The target is a DUF2442 domain-containing protein from Pseudomonadota, possibly a single domain of it, and the binder is an antibody Fv.

Target sequence: MRDVIPLPGYRLAVRFHDGTAGTVDMAAMITAPTAGVFARLRDPAEFARVHVLYGVVTWPGEIDLAPDAMHDALAATGEWVLAA

Starting design: VH: EVQLVESGGGLVQPGGSLKLSCAASGFTFSSDWMNWVRQAPGKGLEWVARINNKNQSYDTYYADSVKDRFTISRDDSKNTAYLQMNNLKTEDTAVYYCARDNVPTGYPLDYWGQGTLVTVSS VL: QTVVTQEPSLTVSPGGTVTLTCGSSTGADDEIAGVNWVQQKPGQAPRGLIGSTDVRISGTPARFSGSLLGGKAALTLSGVQPEDEAEYYCLLWSFSSRVFGGGTKLTVL

Backbone model:
């Protein structure tokens, strides 16, 4: 993982070192009653704290996204939509 | 009310230096990214520089036209962004605006200051 | 060396509909993270209208809408008002850079 930018509507623009890039849509997952630890990211200020740590899309409090699953989804369609 | 107020513009000779300031109020400055955008008289907008927030390590980015001459910085304790401009050229003559990316809401370049004029002339 | 192309000028009657377009010469070097639209009325500082392609910034009238059309970004004004006479800039932004188009001067007559 090379770059991440938070976008409106609980989305991310991301780019991997190999040039694979696209959008991650977290809205359904974050807003669901089953969001678990991700429920904290409903606060836009917390969502905006996303960064890359050791090549992984990460938020403070050890919240992160699986880089292999993200890469595979983006390589296939350019988008990763996380389900509730 | 969101306010951005630029200052520090003026007349300077080629090769000279100026430092611009952008004083912010009415929002959580430390959460946002800050930009400088310039507009030469009668011309369009040209993006100059961006500085990210602390969460993004205060990373900085520059247009090629100003790289190595201009330095963007910020002081979150003073709610102020800066643009240090060195080795100024006549083509740097413009109104300089600061503008924020509202990172918590995802609205880039939503609010702009009124600008400060920089004239580089011999 | 990305070039962002906009129509230099467009004219529309009050109450009419107009679409401004924003095209990139290439995006091969950097991944485009989004498209913004910025309005500048005569003698005024710019203000944001549309972020992230289609998201209205707070205070943007509903007659403004953003979209993607045929590989270009588009700003559509429906029911144009005289106060919409302005210059409109699109901004293509990536992870490391931002490039404004040359601007479209919209005349409302």
């Amino acid at each position: 993982m090379r770059d991440v930018i938070p976008l409106p509507g609980y989305r991310l623009a991301v780019r991997f070192h190999d040039g694979t890039a696209g959008t991650v849509d977290m809205a359904a997952m974050i807003t669901a009653p089953t969001a678990g630890v991700f429920a904290r990211l409903r606060d836009p200020a917390e969502f905006a704290r996303v960064h890359v740590l050791y090549g992984v899309v990460t938020w403070p409090g050890e919240i992160d996204l699986a880089p292999d699953a993200m890469h595979d989804a983006l390589a296939a369609t350019g988008e990763w939509v996380l389900a509730a | 009310e969101v306010q951005l107020v630029e200052s520090g513009g003026g007349l300077v000779q080629p090769g000279g230096s100026l430092k611009l300031s952008c004083a912010a109020s009415g929002f959580t400055f430390s959460s946002d990214w800050m930009n400088w955008v310039r507009q030469a008289p009668g011309k369009g907008l040209e993006w100059v520089a961006r500085i990210n927030n602390k969460n993004q390590s205060y990373d900085t980015y520059y247009a090629d036209s100003v790289k190595d001459r201009f330095t963007i910085s910020r002081d979150d304790s003073k709610n102020t962004a800066y643009l240090q401009m060195n080795n100024l050229k006549t083509e740097d003559t413009a109104v300089y605006y600061c503008a924020r990316d509202n990172v918590p809401t995802g609205y880039p370049l939503d609010y702009w200051g009124q600008g400060t004029l920089v004239t580089v002339s011999s | 060396q990305t070039v962002v192309t906009q129509e230099p000028s467009l004219t529309v009657s009050p109450g009419g509909t107009v679409t401004l377009t924003c095209g990139s010469s290439t995006g091969a070097d950097d991944e485009i993270a989004g498209v913004n639209w910025v309005q500048q009325k005569p003698g005024q500082a710019p203000r944001g209208l549309i972020g992230s392609t289609d998201v209205r910034i707070s205070g943007t009238p509903a007659r403004f809408s953003g979209s993607l059309l045929g590989g270009k970004a588009a700003l559509t004004l429906s029911g144009v008002q005289p106060e919409d006479e302005a210059e409109y800039y699109c901004l293509l932004w990536s992870f490391s850079s931002r490039v404004f188009g040359g601007g479209t001067k919209l005349t409302v007559l």

The site spans strand residues (D3, I5 to L7, R11, A13 to R15, A21 to T23, H51), helical residues (P44, A45, A48, R49) and loop residues (P8, V50, P60). Binder residues carry HC for heavy chain or LC for light chain, and unprefixed residues are the target's. Numbering runs sequentially along each chain.

At the start, HC W33, LC W93 and LC F95 gather around I5, HC N55 and HC Q56 hydrogen-bond to the backbone around V50, and LC S52 meets P8 and R11. All structures and outcomes here are computed predictions, with no binding measured.

Problem: What is the predicted verdict on LC E31A?

Solution: Neutral. The CDR-L1 glutamate only grazes R15, and alanine holds no lasting contact, so the charge seems to contribute little. The starting design remains the incumbent.

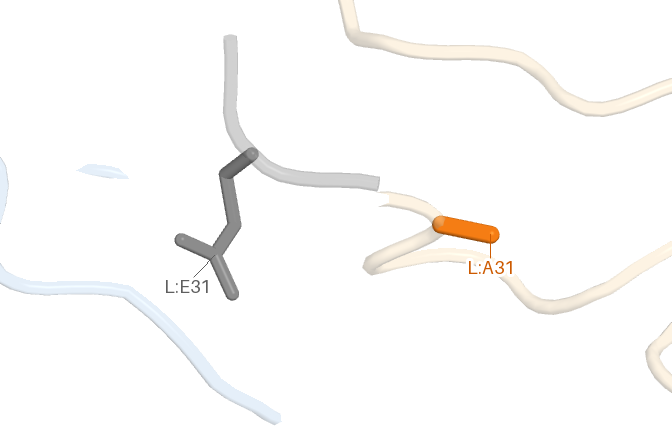
LC E31A, with the old binder overlaid on the new pose and no target residue near enough to draw; close-ups show old side chains gray, new ones orange and target residues blue. These views use one predicted model apiece and draw its polar contacts as dashes; the text goes by what most predictions agree on, which may be fewer bonds.

Problem: Is predicted binding worse or better with LC S52W?

Solution: Worse. The CDR-L2 serine rests against P8 and hydrogen-bonds to R11, whereas the tryptophan variant cannot be placed reliably. The large ring may not fit, though the uncertain structure leaves that a guess.

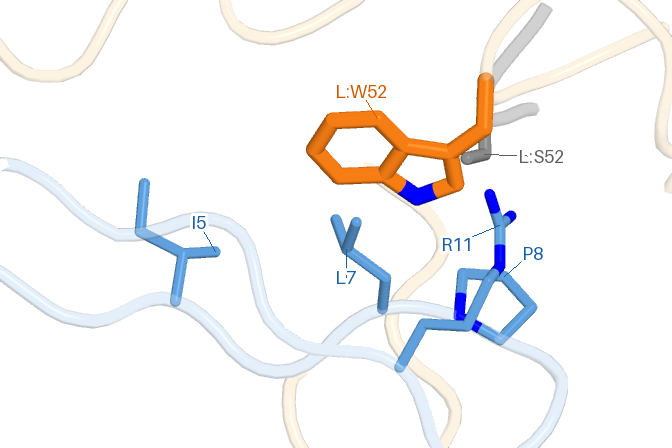
LC S52W with target I5, L7, P8 and R11.

Problem: With HC N55Y, is modelled binding tightened or loosened?

Solution: Tightened, by the look of it. The CDR-H2 asparagine lies against R49 and hydrogen-bonds to the backbone of R49 and V50. Tyrosine trades those bonds for one to R49 and still packs there, probably offering the long arginine side chain a broader surface. This variant becomes the incumbent.

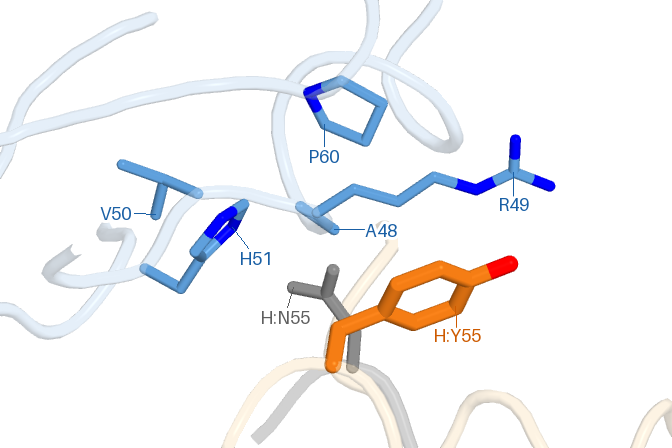
HC N55Y with target A48 to H51 and P60.

Problem: If HC Y107W were the only difference from the incumbent, would predicted binding remain the same?

Solution: Yes, about the same. The CDR-H3 tyrosine sits against P8, which tryptophan merely brushes. A larger ring appears to add nothing, and the change is not kept.

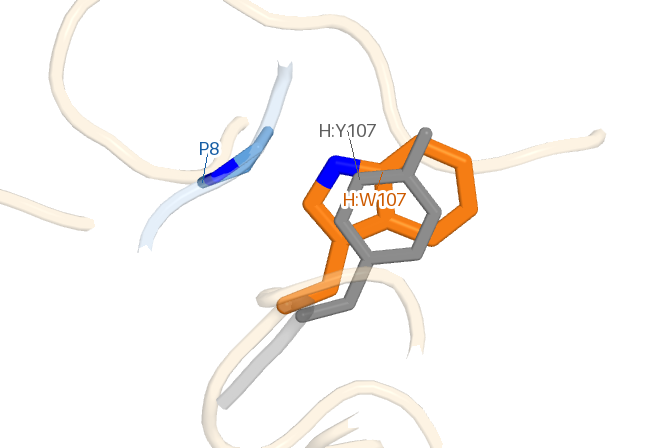
HC Y107W with target P8.

Problem: Would HC Y107L be predicted to mature affinity?

Solution: Yes, modelled affinity rises greatly. Leucine leans on P8 as tyrosine does, so the contacts alone do not explain the gain. A smaller aliphatic side chain may settle more comfortably beside the proline ring. The change is carried forward.

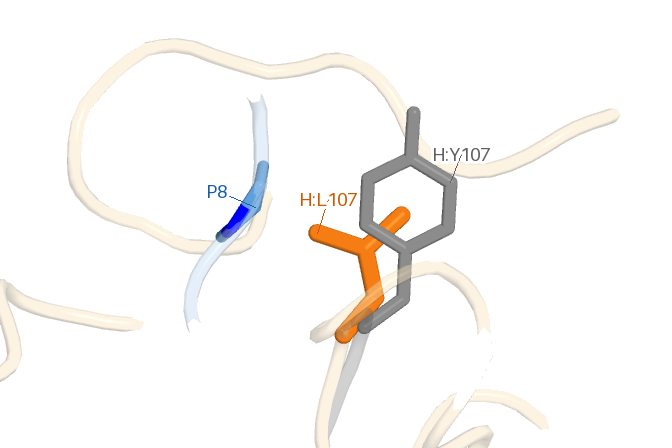
HC Y107L with target P8.

Problem: What is the computed verdict on LC S96K?

Solution: Detrimental. The CDR-L3 serine just reaches R15, while lysine brings a positive charge close to both R2 and R15. Repulsion probably outweighs the contact that LC W93 gains with L7.

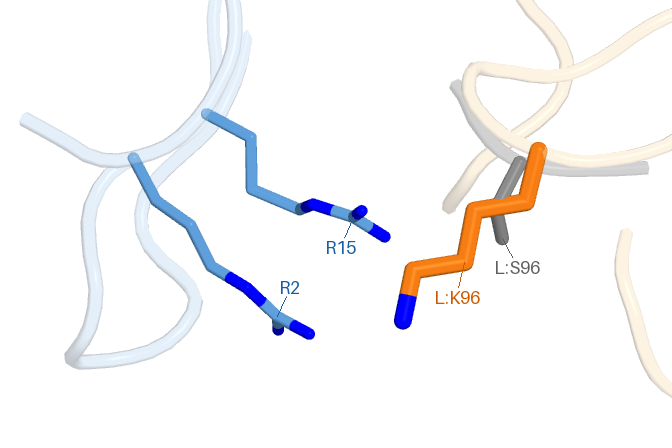
LC S96K with target R2 and R15.

Problem: Is binding expected to be worse or better with HC Y55D?

Solution: Worse. Tyrosine hydrogen-bonds to R49 and lies against both R49 and P60. Aspartate stays against R49 and forms a salt bridge with it, but gives up P60. HC V103 also leaves A48, and HC P104 leaves P44. The charge pair apparently cannot replace this wider packing.

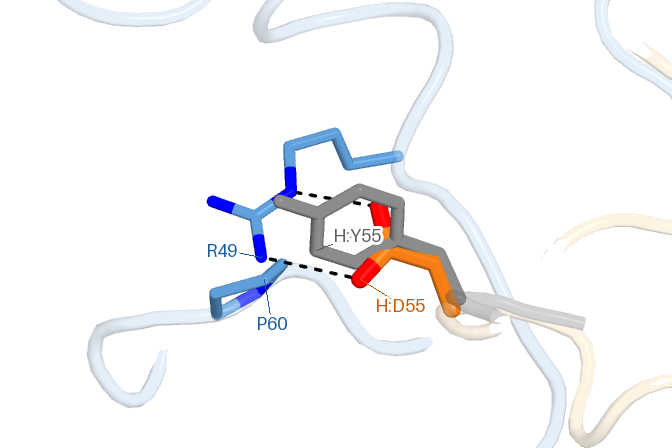
HC Y55D with target R49 and P60.

Problem: With LC F95R, is predicted binding tightened or loosened?

Solution: Greatly loosened, it appears. The CDR-L3 phenylalanine covers D3, I5, A13, V14 and R15, whereas arginine finds no stable partner. This largely nonpolar strand surface, edged by an arginine of its own, likely suits a ring far better than a positive charge.

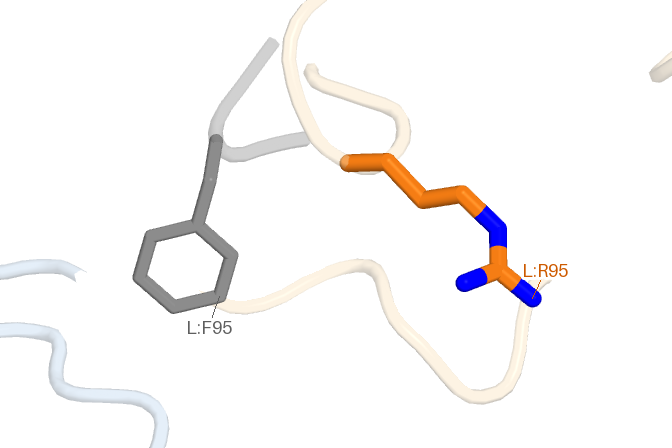
LC F95R, with the old binder overlaid on the new pose and no target residue near enough to draw.

Problem: If HC Q56R alone separated a variant from the incumbent, would modelled binding remain the same?

Solution: No, it would fall sharply. The CDR-H2 glutamine hydrogen-bonds to the backbone of A48 and V50, and arginine to that of V4 and V50. Meanwhile HC Y55 loses its bond to R49 and HC V103 its contact with A48, suggesting that the longer side chain unsettles the grip on the helix.

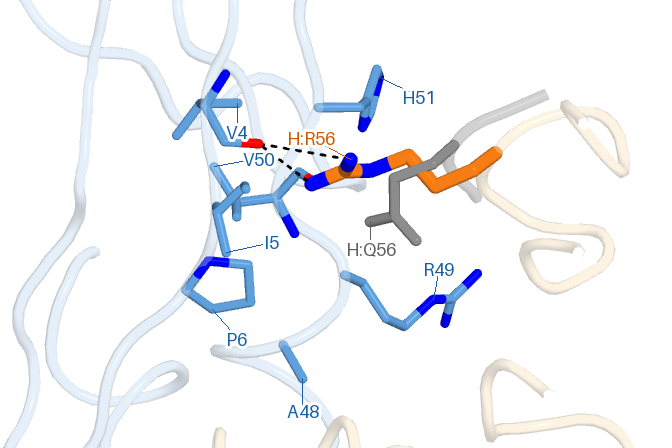
HC Q56R with target V4 to P6 and A48 to H51.

Problem: Would LC E31I count as affinity-maturing in the predictions?

Solution: No, it severely erodes predicted affinity. Neither side chain holds a steady contact from this CDR-L1 position. HC P104 does lose its packing against P44, but the contacts do not account for so large a drop.

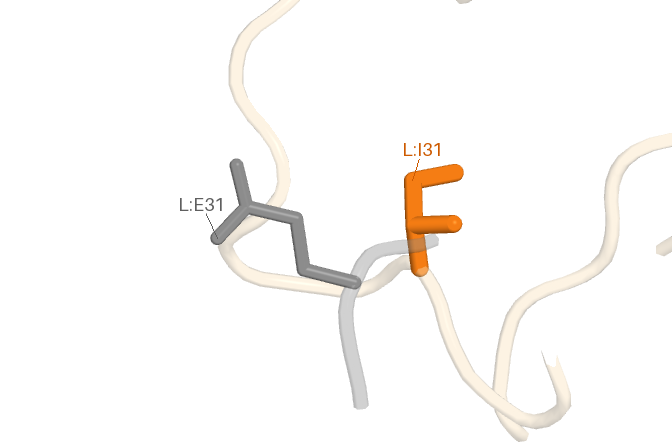
LC E31I, with no target residue near enough to draw.

Problem: What is the modelled verdict on HC Q56S?

Solution: Detrimental. Glutamine's bonds to the A48 and V50 backbone give way to faint contact with V50 and H51, and HC P104 slips off P44. Serine is probably too short. Since arginine also fares poorly, glutamine's particular reach and bonding pattern seem to matter.

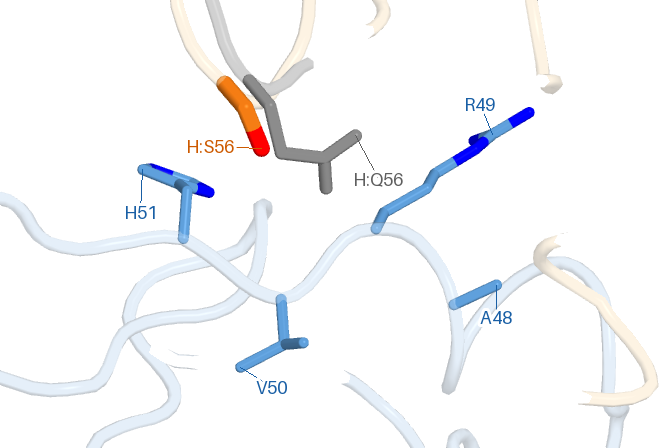
HC Q56S with target A48 to H51.

Problem: Is computed binding worse or better with LC I32Q?

Solution: Neither; it is essentially unchanged. The CDR-L1 isoleucine rests on A13, A21 and G22, while glutamine skims A13, A21 and T23. Close packing here seems dispensable, and the incumbent stands.

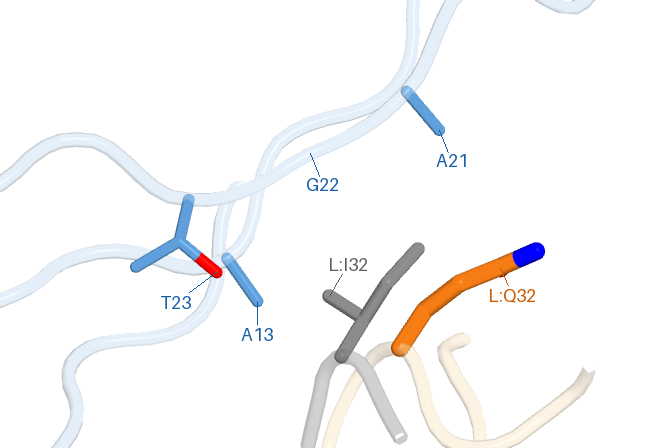
LC I32Q with target A13, A21, G22 and T23.

Problem: With HC S31D and HC P104A together, is predicted binding tightened or loosened?

Solution: Tightened, by the look of it. In CDR-H1, serine has no regular partner, and aspartate lightly touches the oppositely charged R49. In CDR-H3, proline meets P44 and A45, and alanine keeps only P44. Charge attraction or a freer loop could help, but neither change is tested alone. Both join the incumbent.

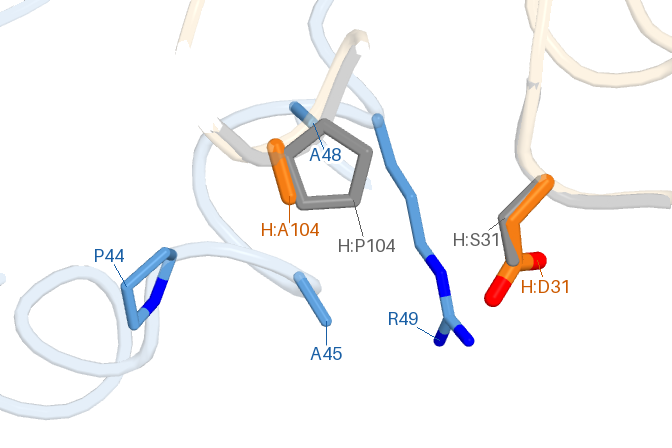
HC S31D and HC P104A with target P44, A45, A48 and R49.

Problem: If HC V103D were the only difference from the incumbent, would computed binding remain the same?

Solution: No, it would decrease steeply. The CDR-H3 valine sits against A48, while aspartate only grazes P44 and A48. HC Q56 loses its bond to the A48 backbone, and HC A104 leaves P44. A charge beside this nonpolar helical patch probably costs more than is recovered elsewhere, where HC D31 forms a salt bridge with R49, HC Q56 bonds to the V4 backbone and HC L107 regains P8.

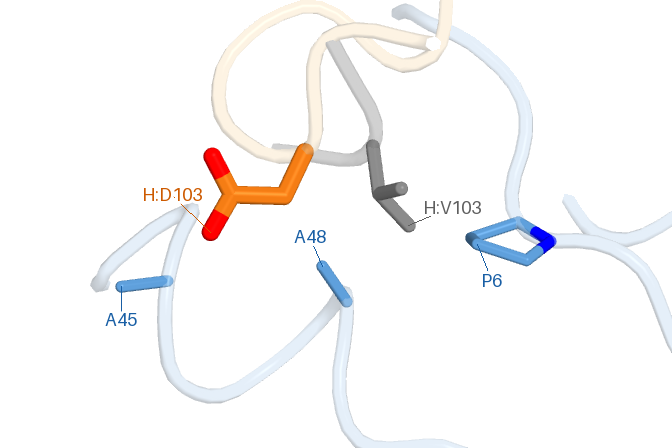
HC V103D with target P6, A45 and A48.

Problem: Would HC A104F be expected to mature affinity?

Solution: No, it erodes predicted affinity. Alanine touches P44, while phenylalanine covers P44 and A45, and HC L107 regains P8. However, HC Q56 swaps its backbone bond from A48 to V4. The bulky ring may shift the binder enough to outweigh the added packing.

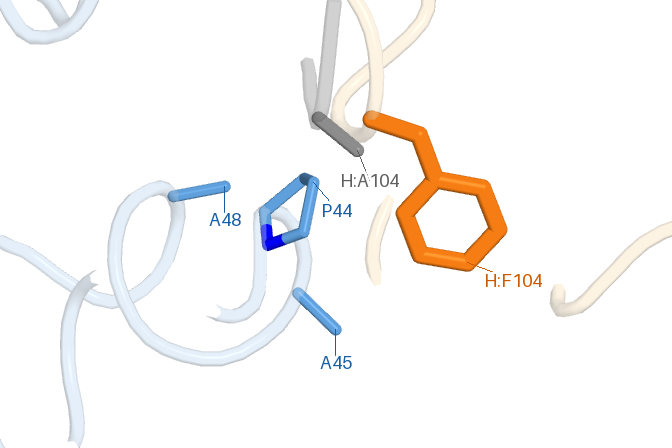
HC A104F with target P44, A45 and A48.

Problem: What is the predicted verdict on LC I32V?

Solution: Neutral. In this incumbent, isoleucine only brushes L7 and A13. Valine settles against A13 and G22, and HC L107 picks up P8, without evident benefit. The position again looks tolerant, and isoleucine stays.

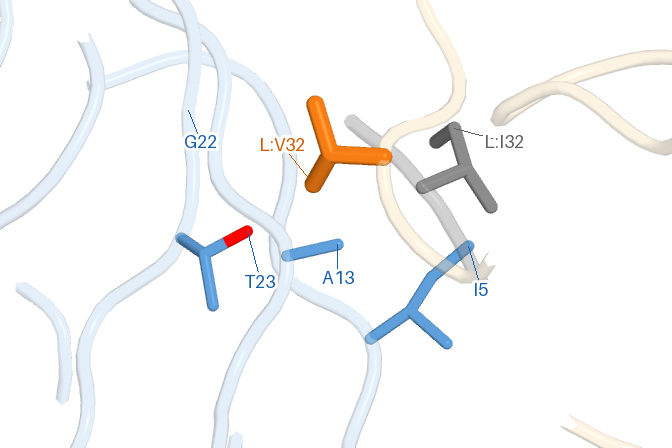
LC I32V with target I5, A13, G22 and T23.

Problem: Is modelled binding worse or better with LC S94P?

Solution: Better. Serine's slight contact with I5 gives way to proline's slight contact with R15, and HC W33 comes off I5. These contacts do not explain the gain, though proline might stiffen CDR-L3 between LC W93 and LC F95. The change is kept.

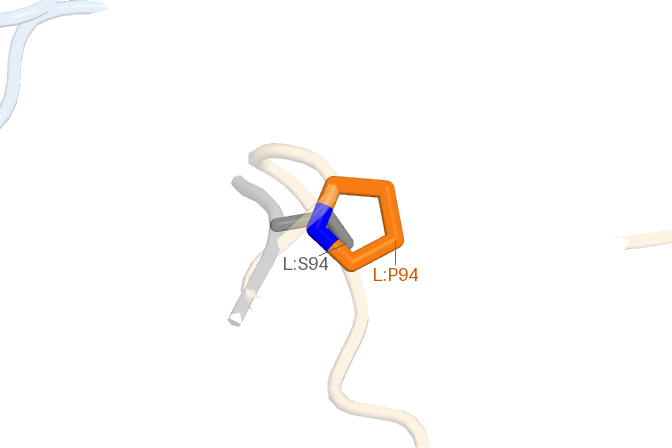
LC S94P, with no target residue near enough to draw.

The best design in the series combines HC S31D, HC N55Y, HC P104A, HC Y107L and LC S94P. It ranks far above the start, and its interface is predicted with confidence.

Final design: VH: EVQLVESGGGLVQPGGSLKLSCAASGFTFSDDWMNWVRQAPGKGLEWVARINNKYQSYDTYYADSVKDRFTISRDDSKNTAYLQMNNLKTEDTAVYYCARDNVATGLPLDYWGQGTLVTVSS VL: QTVVTQEPSLTVSPGGTVTLTCGSSTGADDEIAGVNWVQQKPGQAPRGLIGSTDVRISGTPARFSGSLLGGKAALTLSGVQPEDEAEYYCLLWPFSSRVFGGGTKLTVL

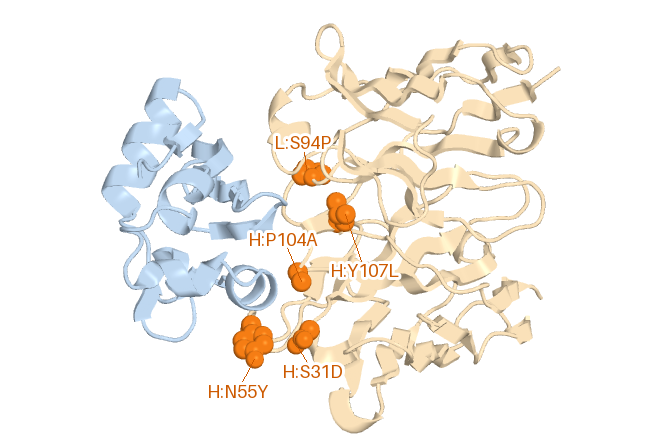
The whole final complex, with the target pale blue, the binder pale orange and the side chains that differ from the start as orange spheres.

On this target's strands, the predictions favor aromatic cover, most clearly LC F95 over the patch around I5 and A13. LC W93 on I5 and HC W33 on P6 accompany it, though neither is varied. Around the helix they favor tyrosine at HC 55 against R49 and P60, glutamine at HC 56 for the A48 and V50 backbone, and a nonpolar valine at HC 103 against A48.

They also favor a small alanine at HC 104 taken together with aspartate at HC 31, proline at LC 94, and leucine over an aromatic at HC 107, even though its contact with P8 comes and goes. LC 32 tolerates both alternatives tried. The predictions argue against bulky rings at LC 52 and HC 104, positive charge near R15 at LC 95 and LC 96, aspartate at HC 55 and HC 103, arginine or serine at HC 56, and isoleucine at LC 31.